Target, a DUF1330 domain-containing protein from Rhodobacterales: MSYTRMNYIEYASEEIADELEKAYTVNGPRNFPDALCLVFLRTGPTTASLTSVYPSKESYERATEQRKKSMKNHEGKIVSVRAEEGIASTFVIKQE

Starting nanobody, numbered sequentially along the chain: EVQLVESGGGLVQAGGSLRLSCVASGITSNLKYMAWYRQPPGNERDWVATIFRTVTAYADSVKGRFTVSRDNAKNTLYLQMNSLEPEDTATYYCWDWTRNIWGQGTLVTVSS

All structures and binding changes here were computed by a model that evaluated predicted interfaces, and none was measured.

## Variant 1

The nanobody mutations p.Tyr33Leu and p.Phe52Trp together scored far below the starting design, which remained the reference. Tyr33 in CDR1 had hydrogen-bonded to the backbone of target Val26 and packed against Val26 and Pro29, while Phe52 in CDR2 rested on target Thr25. Leucine cannot make that hydrogen bond and tryptophan needs more room, so either could explain why no reliable binding pose emerged.

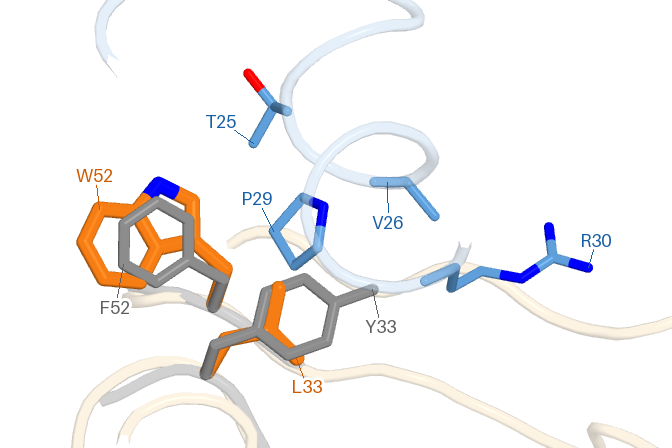
p.Tyr33Leu and p.Phe52Trp laid onto the reference pose near target Thr25, Val26, Pro29 and Arg30, with old side chains gray, new ones orange and target residues blue. Only one of the repeated predictions is pictured each time, with dashes for its possible hydrogen bonds; a bond that most other predictions lack is treated as absent in the text.

## Variant 2

With p.Tyr33Gln and p.Trp97Met, predicted binding was sharply reduced. Trp97 in CDR3 had hydrogen-bonded to the backbone of target Pro29 and Phe32 and lain against Pro29, Pro33, Ala35 and Leu38. Both mutations swapped a rigid aromatic ring for a flexible chain, plausibly a poor match for this largely nonpolar surface. The model could not place the variant with confidence.

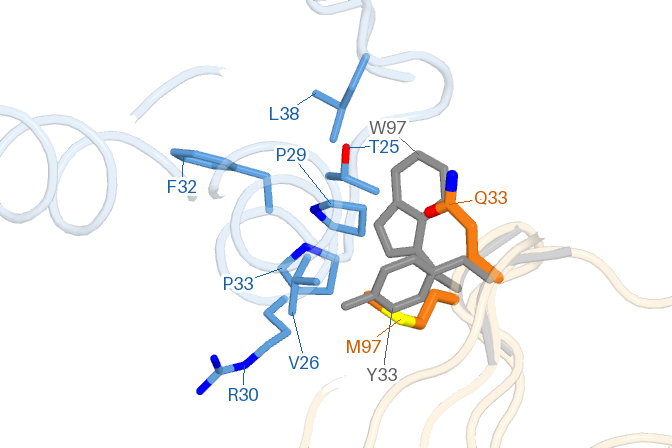
p.Trp97Met and p.Tyr33Gln on the reference pose, around target Val26, Pro29, Phe32, Pro33 and Leu38.

## Variant 3

On its own, p.Ser29Gly in CDR1 left predicted binding essentially unchanged and was not kept. The serine's hydrogen bond to target Gln95 disappeared, while nanobody Trp95 gained packing against target Arg30. The bond was apparently dispensable, or the new contact made up for it.

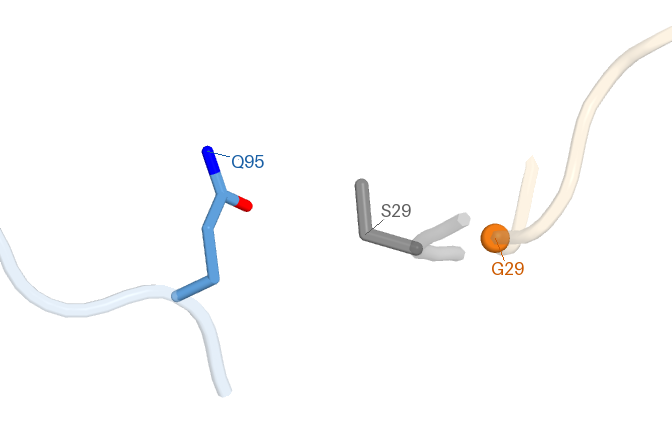
p.Ser29Gly beside target Gln95.

## Variant 4

Combining p.Thr50Gln, p.Phe52Asn and p.Asn100Asp was predicted to destabilize the complex severely, and gave no dependable pose. In the reference, CDR2 residues Thr50 and Phe52 covered target Val26 and Thr25 respectively, and Asn100 in CDR3 touched target Pro33 and hydrogen-bonded to Asp34. Amides may have covered the helix poorly, and the new aspartate may have repelled Asp34, but these effects could not be separated.

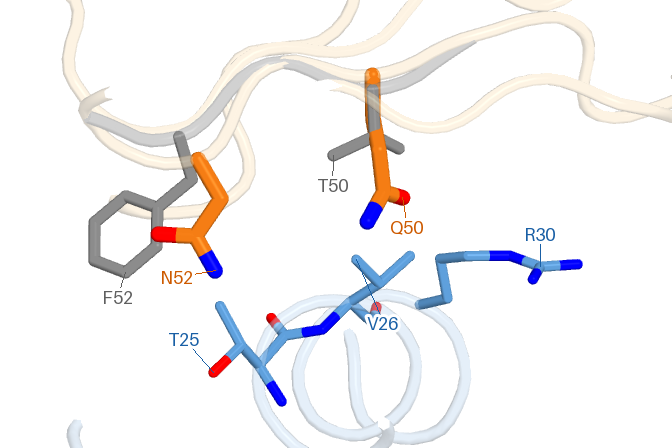
p.Thr50Gln and p.Phe52Asn overlaid on the reference pose near target Thr25, Val26 and Arg30.

## Variant 5

The modelled interface deteriorated badly under p.Ser29Glu, p.Tyr33Leu and p.Trp95Leu. These replaced the nanobody's partners for target Gln95, for Val26 and Pro29, and for Pro33, which Trp95 had contacted from CDR3. No convincing pose remained. Aromatic faces pack well against proline rings, so the leucines were plausible culprits, though the added charge could also have contributed.

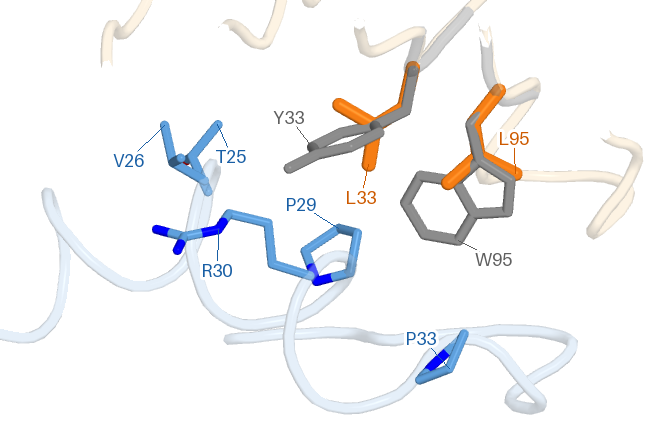
p.Tyr33Leu and p.Trp95Leu on the reference pose, with target Val26, Pro29, Arg30 and Pro33.

## Variant 6

The pair p.Thr28Ser and p.Asn100Ile scored far below the reference. Thr28 in CDR1 had no persistent target contact, whereas isoleucine at 100 removed the amide that had bonded to target Asp34. A branched, nonpolar group beside that carboxylate might have been unfavorable, or either change might have altered its loop. The pose was too uncertain to tell.

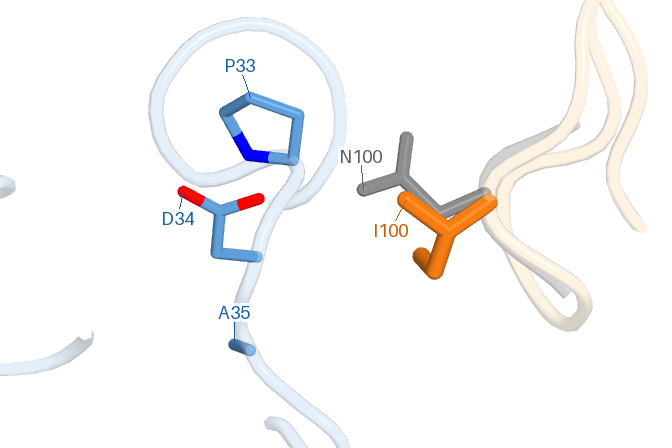
p.Asn100Ile placed on the reference pose beside target Pro33, Asp34 and Ala35.

## Variant 7

Predicted binding improved with p.Ser29Gly, p.Asn30Arg and p.Ala57Gly, and this became the reference. Neither of the two CDR1 positions now held a steady contact. In CDR2, Ala57 had packed against target Val26, which glycine only grazed. Elsewhere, nanobody Val55 gained packing on target Thr25 and Trp95 on target Arg30, while Asn100 lost its hydrogen bond to target Asp34.

Because p.Ser29Gly alone had been neutral, the gain probably required at least one of the other mutations. Removing the methyl group at 57 may have let CDR2 settle against the target helix.

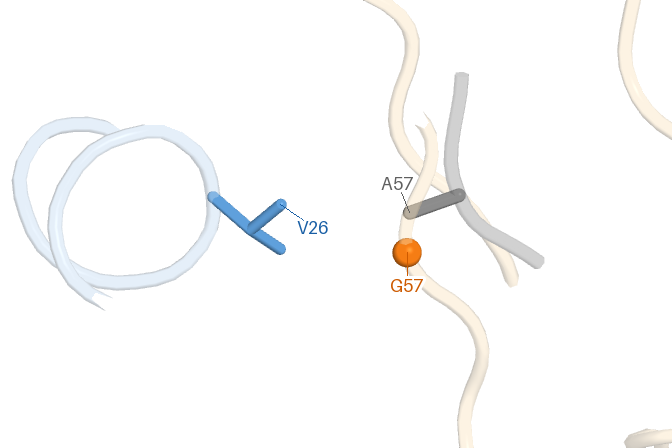
p.Ala57Gly next to target Val26.

## Variant 8

Together, p.Thr54Ser, p.Gly57Ala and p.Trp97Phe greatly reduced predicted binding, leaving no trustworthy pose. Thr54 in CDR2 had no regular target contact. Alanine restored the methyl group beside target Val26, and phenylalanine lacked the indole NH that could bond to the target backbone at Pro29 and Phe32. The starting design had accommodated Ala57, so that reversal alone seemed an incomplete explanation.

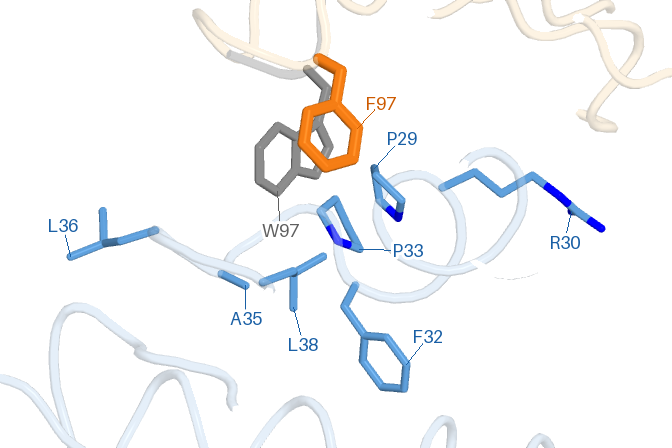
p.Trp97Phe superimposed on the reference pose among target Pro29, Phe32, Pro33, Ala35 and Leu38.

## Variant 9

The single mutation p.Phe52Tyr was predicted to stabilize the complex and was carried forward. Tyrosine packed on target Thr25 just as phenylalanine had. Its hydroxyl may have suited a partly exposed site beside a polar residue, but no new hydrogen bond appeared, so the contacts did not explain the gain.

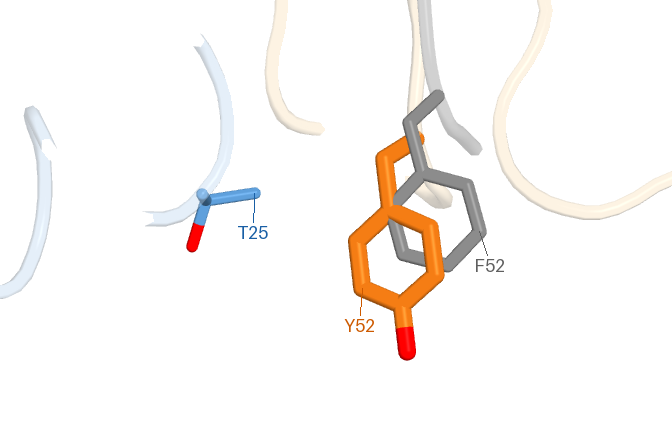
p.Phe52Tyr against target Thr25.

## Variant 10

With p.Thr54Asp, the design scored level with the reference, and threonine stayed. Neither side chain made lasting contact with the target, which probably explains why this CDR2 position tolerated a negative charge.

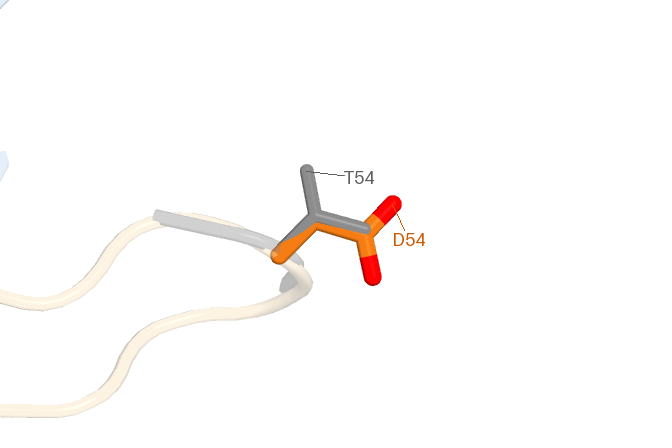
p.Thr54Asp, with no target residue close enough to be drawn.

## Variant 11

Two conservative CDR1 mutations, p.Lys32Arg and p.Tyr33Phe, were predicted to destabilize the complex strongly. In the reference, Lys32 had packed against target Glu96 and formed a salt bridge with it. Arginine kept the charge, whereas phenylalanine lost the hydroxyl available to bond with the backbone of target Val26. That made Tyr33 the likelier source of the loss, although the mutations were not separated and no credible pose was found.

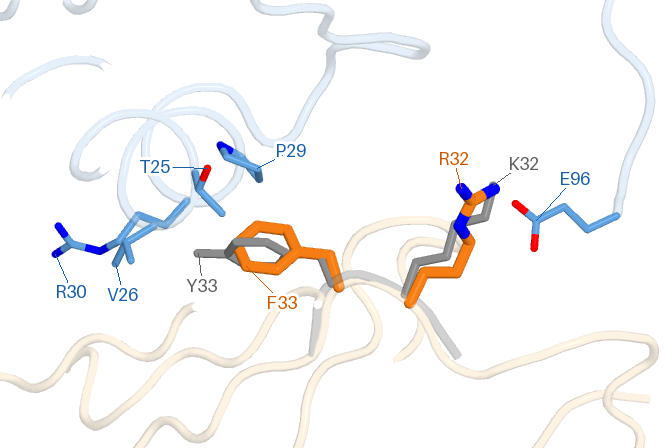
p.Tyr33Phe and p.Lys32Arg on the reference pose, near target Val26, Pro29 and Glu96.

## Variant 12

Introducing p.Thr50Tyr and p.Trp97Tyr made the modelled interface deteriorate steeply, and the binding pose became uncertain. A large ring in place of compact Thr50 may have crowded target Val26. At 97, tyrosine stayed aromatic but carried its hydrogen-bond donor in a different place, perhaps out of register with the backbone of target Pro29 and Phe32.

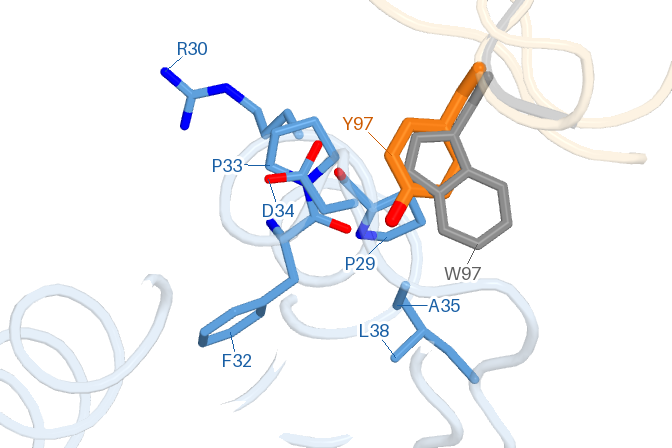
p.Trp97Tyr laid onto the reference pose by target Pro29, Phe32, Ala35 and Leu38.

## Variant 13

Predicted binding was about the same after p.Trp97Phe and p.Thr98Asn, so the reference stood. Phe97 gave up tryptophan's backbone hydrogen bonds and its packing on target Ala35 and Leu38, and lay against Pro29 and Pro33 instead. Nanobody Trp95 also reached target Pro29, while CDR3 position 98 had no stable contact before or after.

Ring-on-proline packing may have compensated for the lost bonds. Phenylalanine was thus tolerated in this setting, suggesting that the outcome of variant 8 depended on its other mutations or its earlier background.

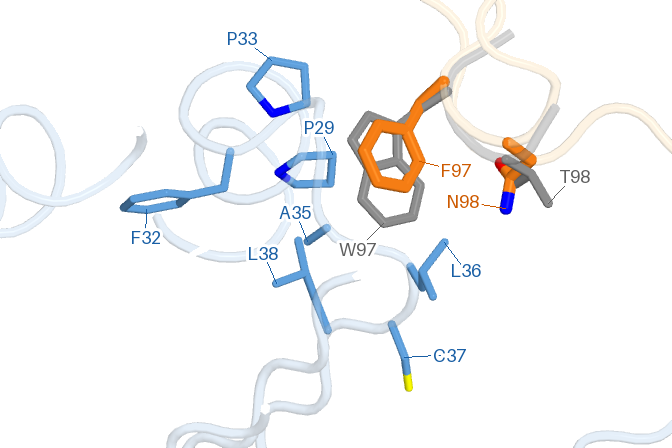
p.Trp97Phe and p.Thr98Asn near target Pro29, Phe32, Pro33, Ala35 and Leu38.

## Variant 14

A design carrying p.Arg30Leu and p.Thr98Asn scored above the reference and replaced it. Nanobody residue 30 only brushed target Glu96, whether as arginine or leucine, and Asn98 still had no consistent partner. An effect on the shape of CDR1 or CDR3 was possible, but the contacts offered no explanation, and neither mutation was tested alone.

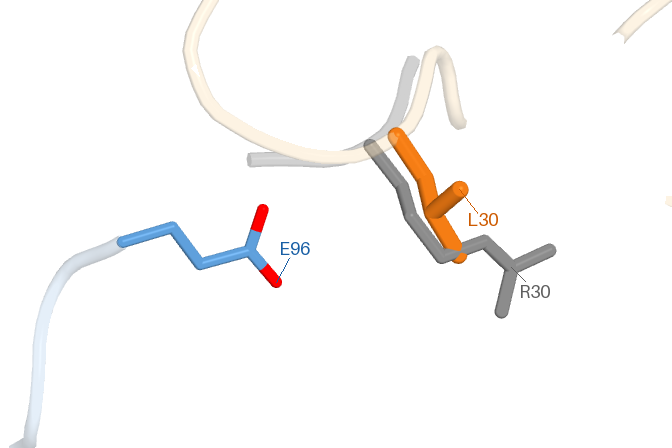
p.Arg30Leu in the nanobody, near target Glu96.

## Variant 15

Tried on the new reference, p.Thr54Asp left predicted binding unchanged and was not adopted. As before, neither residue engaged the target steadily, supporting the view that this side chain lay outside the interface.

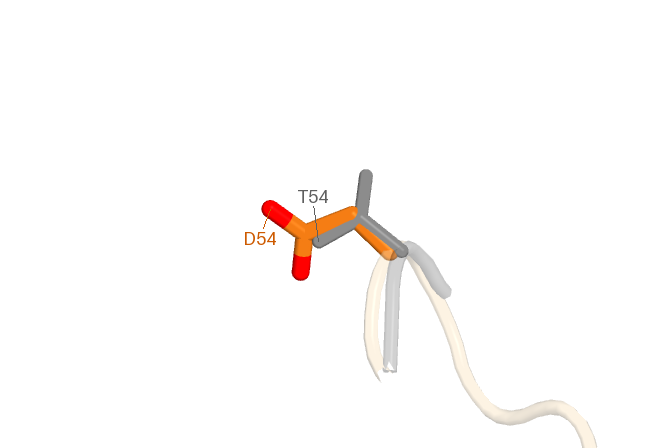
p.Thr54Asp, with no target residue within drawing range.

## Variant 16

By itself, p.Gly57Asn reduced predicted binding drastically. Glycine had sat at the edge of contact with target Val26, and with asparagine the model found no secure pose. There was probably too little room for a larger, polar side chain against that nonpolar residue.

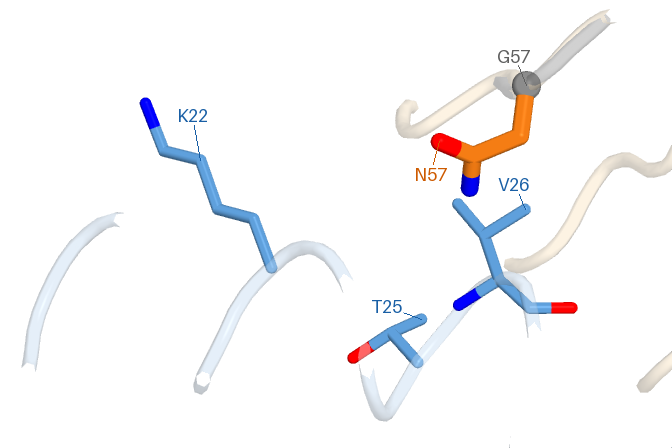
p.Gly57Asn on the reference pose, facing target Lys22, Thr25 and Val26.

## Variant 17

At the same position, p.Gly57Trp scored far below the reference. Tryptophan packed on target Thr25, and the interface shifted. Nanobody Tyr33 lost its packing on target Val26, and its backbone hydrogen bond moved from Val26 to Thr25. Framework Trp47 lost target Arg30, which nanobody Tyr37 picked up, and Trp95 gained target Pro29. The bulky ring seemed to have pushed the nanobody into a poorer fit that the new contacts could not offset.

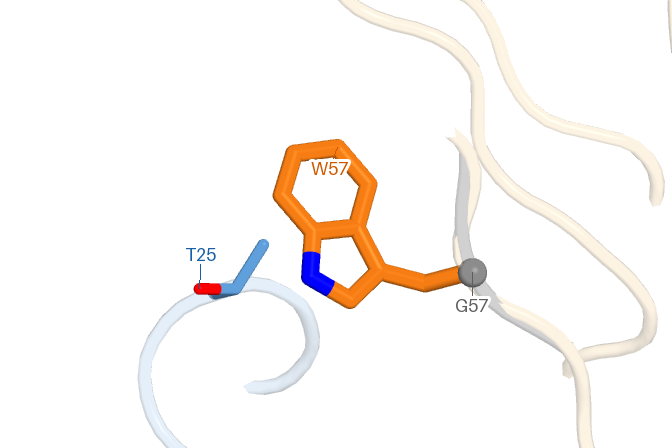
p.Gly57Trp beside target Thr25, with the old nanobody laid onto the new pose.

## Variant 18

The mutation p.Tyr52His was predicted to destabilize the complex substantially and was dropped. Histidine still packed on target Thr25, and nanobody Trp97 even gained contact with target Pro33, so the contacts alone did not account for the loss. A smaller, more polar ring may have covered Thr25 less effectively than phenylalanine or tyrosine.

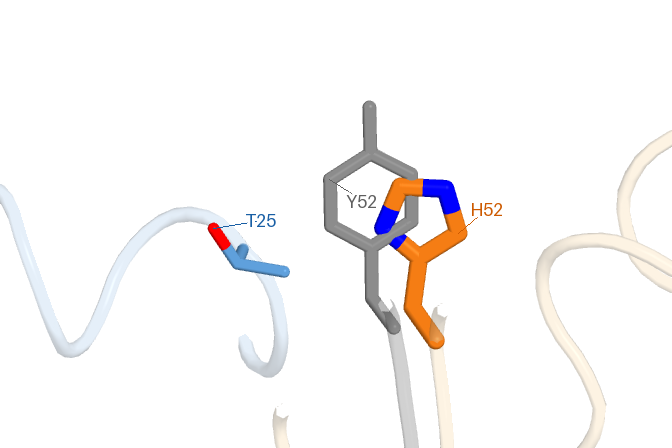
p.Tyr52His against target Thr25.

## The final design

The best design overall was variant 14: EVQLVESGGGLVQAGGSLRLSCVASGITGLLKYMAWYRQPPGNERDWVATIYRTVTGYADSVKGRFTVSRDNAKNTLYLQMNSLEPEDTATYYCWDWNRNIWGQGTLVTVSS

It differed from the start by p.Ser29Gly, p.Asn30Leu, p.Phe52Tyr, p.Ala57Gly and p.Thr98Asn. It scored far above the starting nanobody, and its interface was predicted with confidence.

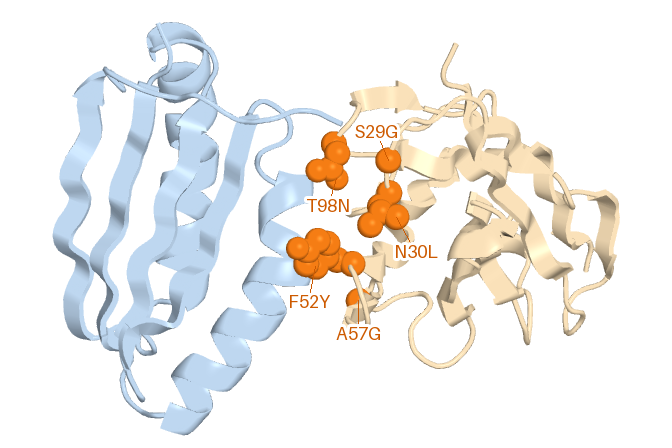
The whole final complex, with the target pale blue, the nanobody pale orange and side chains that differ from the start as orange spheres.

## What the predictions favored

The predictions favored aromatic and small side chains fitted closely around the target helix bearing Thr25, Val26, Pro29 and Arg30, and around nearby Pro33, Ala35 and Leu38.

On the helix, nanobody Tyr33 supplied a ring for Val26 and Pro29 and a hydrogen bond to the Val26 backbone. Trp47 covered Val26 and Arg30, compact Thr50 met Val26, and Tyr52 and Val55 covered Thr25. Position 52 did best with tyrosine, followed by phenylalanine. Position 57 favored a minimal side chain, with glycine in the best design.

In CDR3, Trp95 packed on target Arg30 and Pro33, while Trp97 bonded to the Pro29 backbone and covered Pro29, Ala35 and Leu38. Phenylalanine at 97 was tolerated in one setting. The hydrogen bonds to target Gln95 and Asp34 appeared dispensable, and nanobody position 54 accepted aspartate without benefit.

The clearest things to avoid were histidine at 52 and larger residues such as asparagine or tryptophan at 57. Every variant that replaced Tyr33, Thr50 or Trp95 also scored far below its reference. Those replacements always came with other mutations, but the predictions favored keeping all three.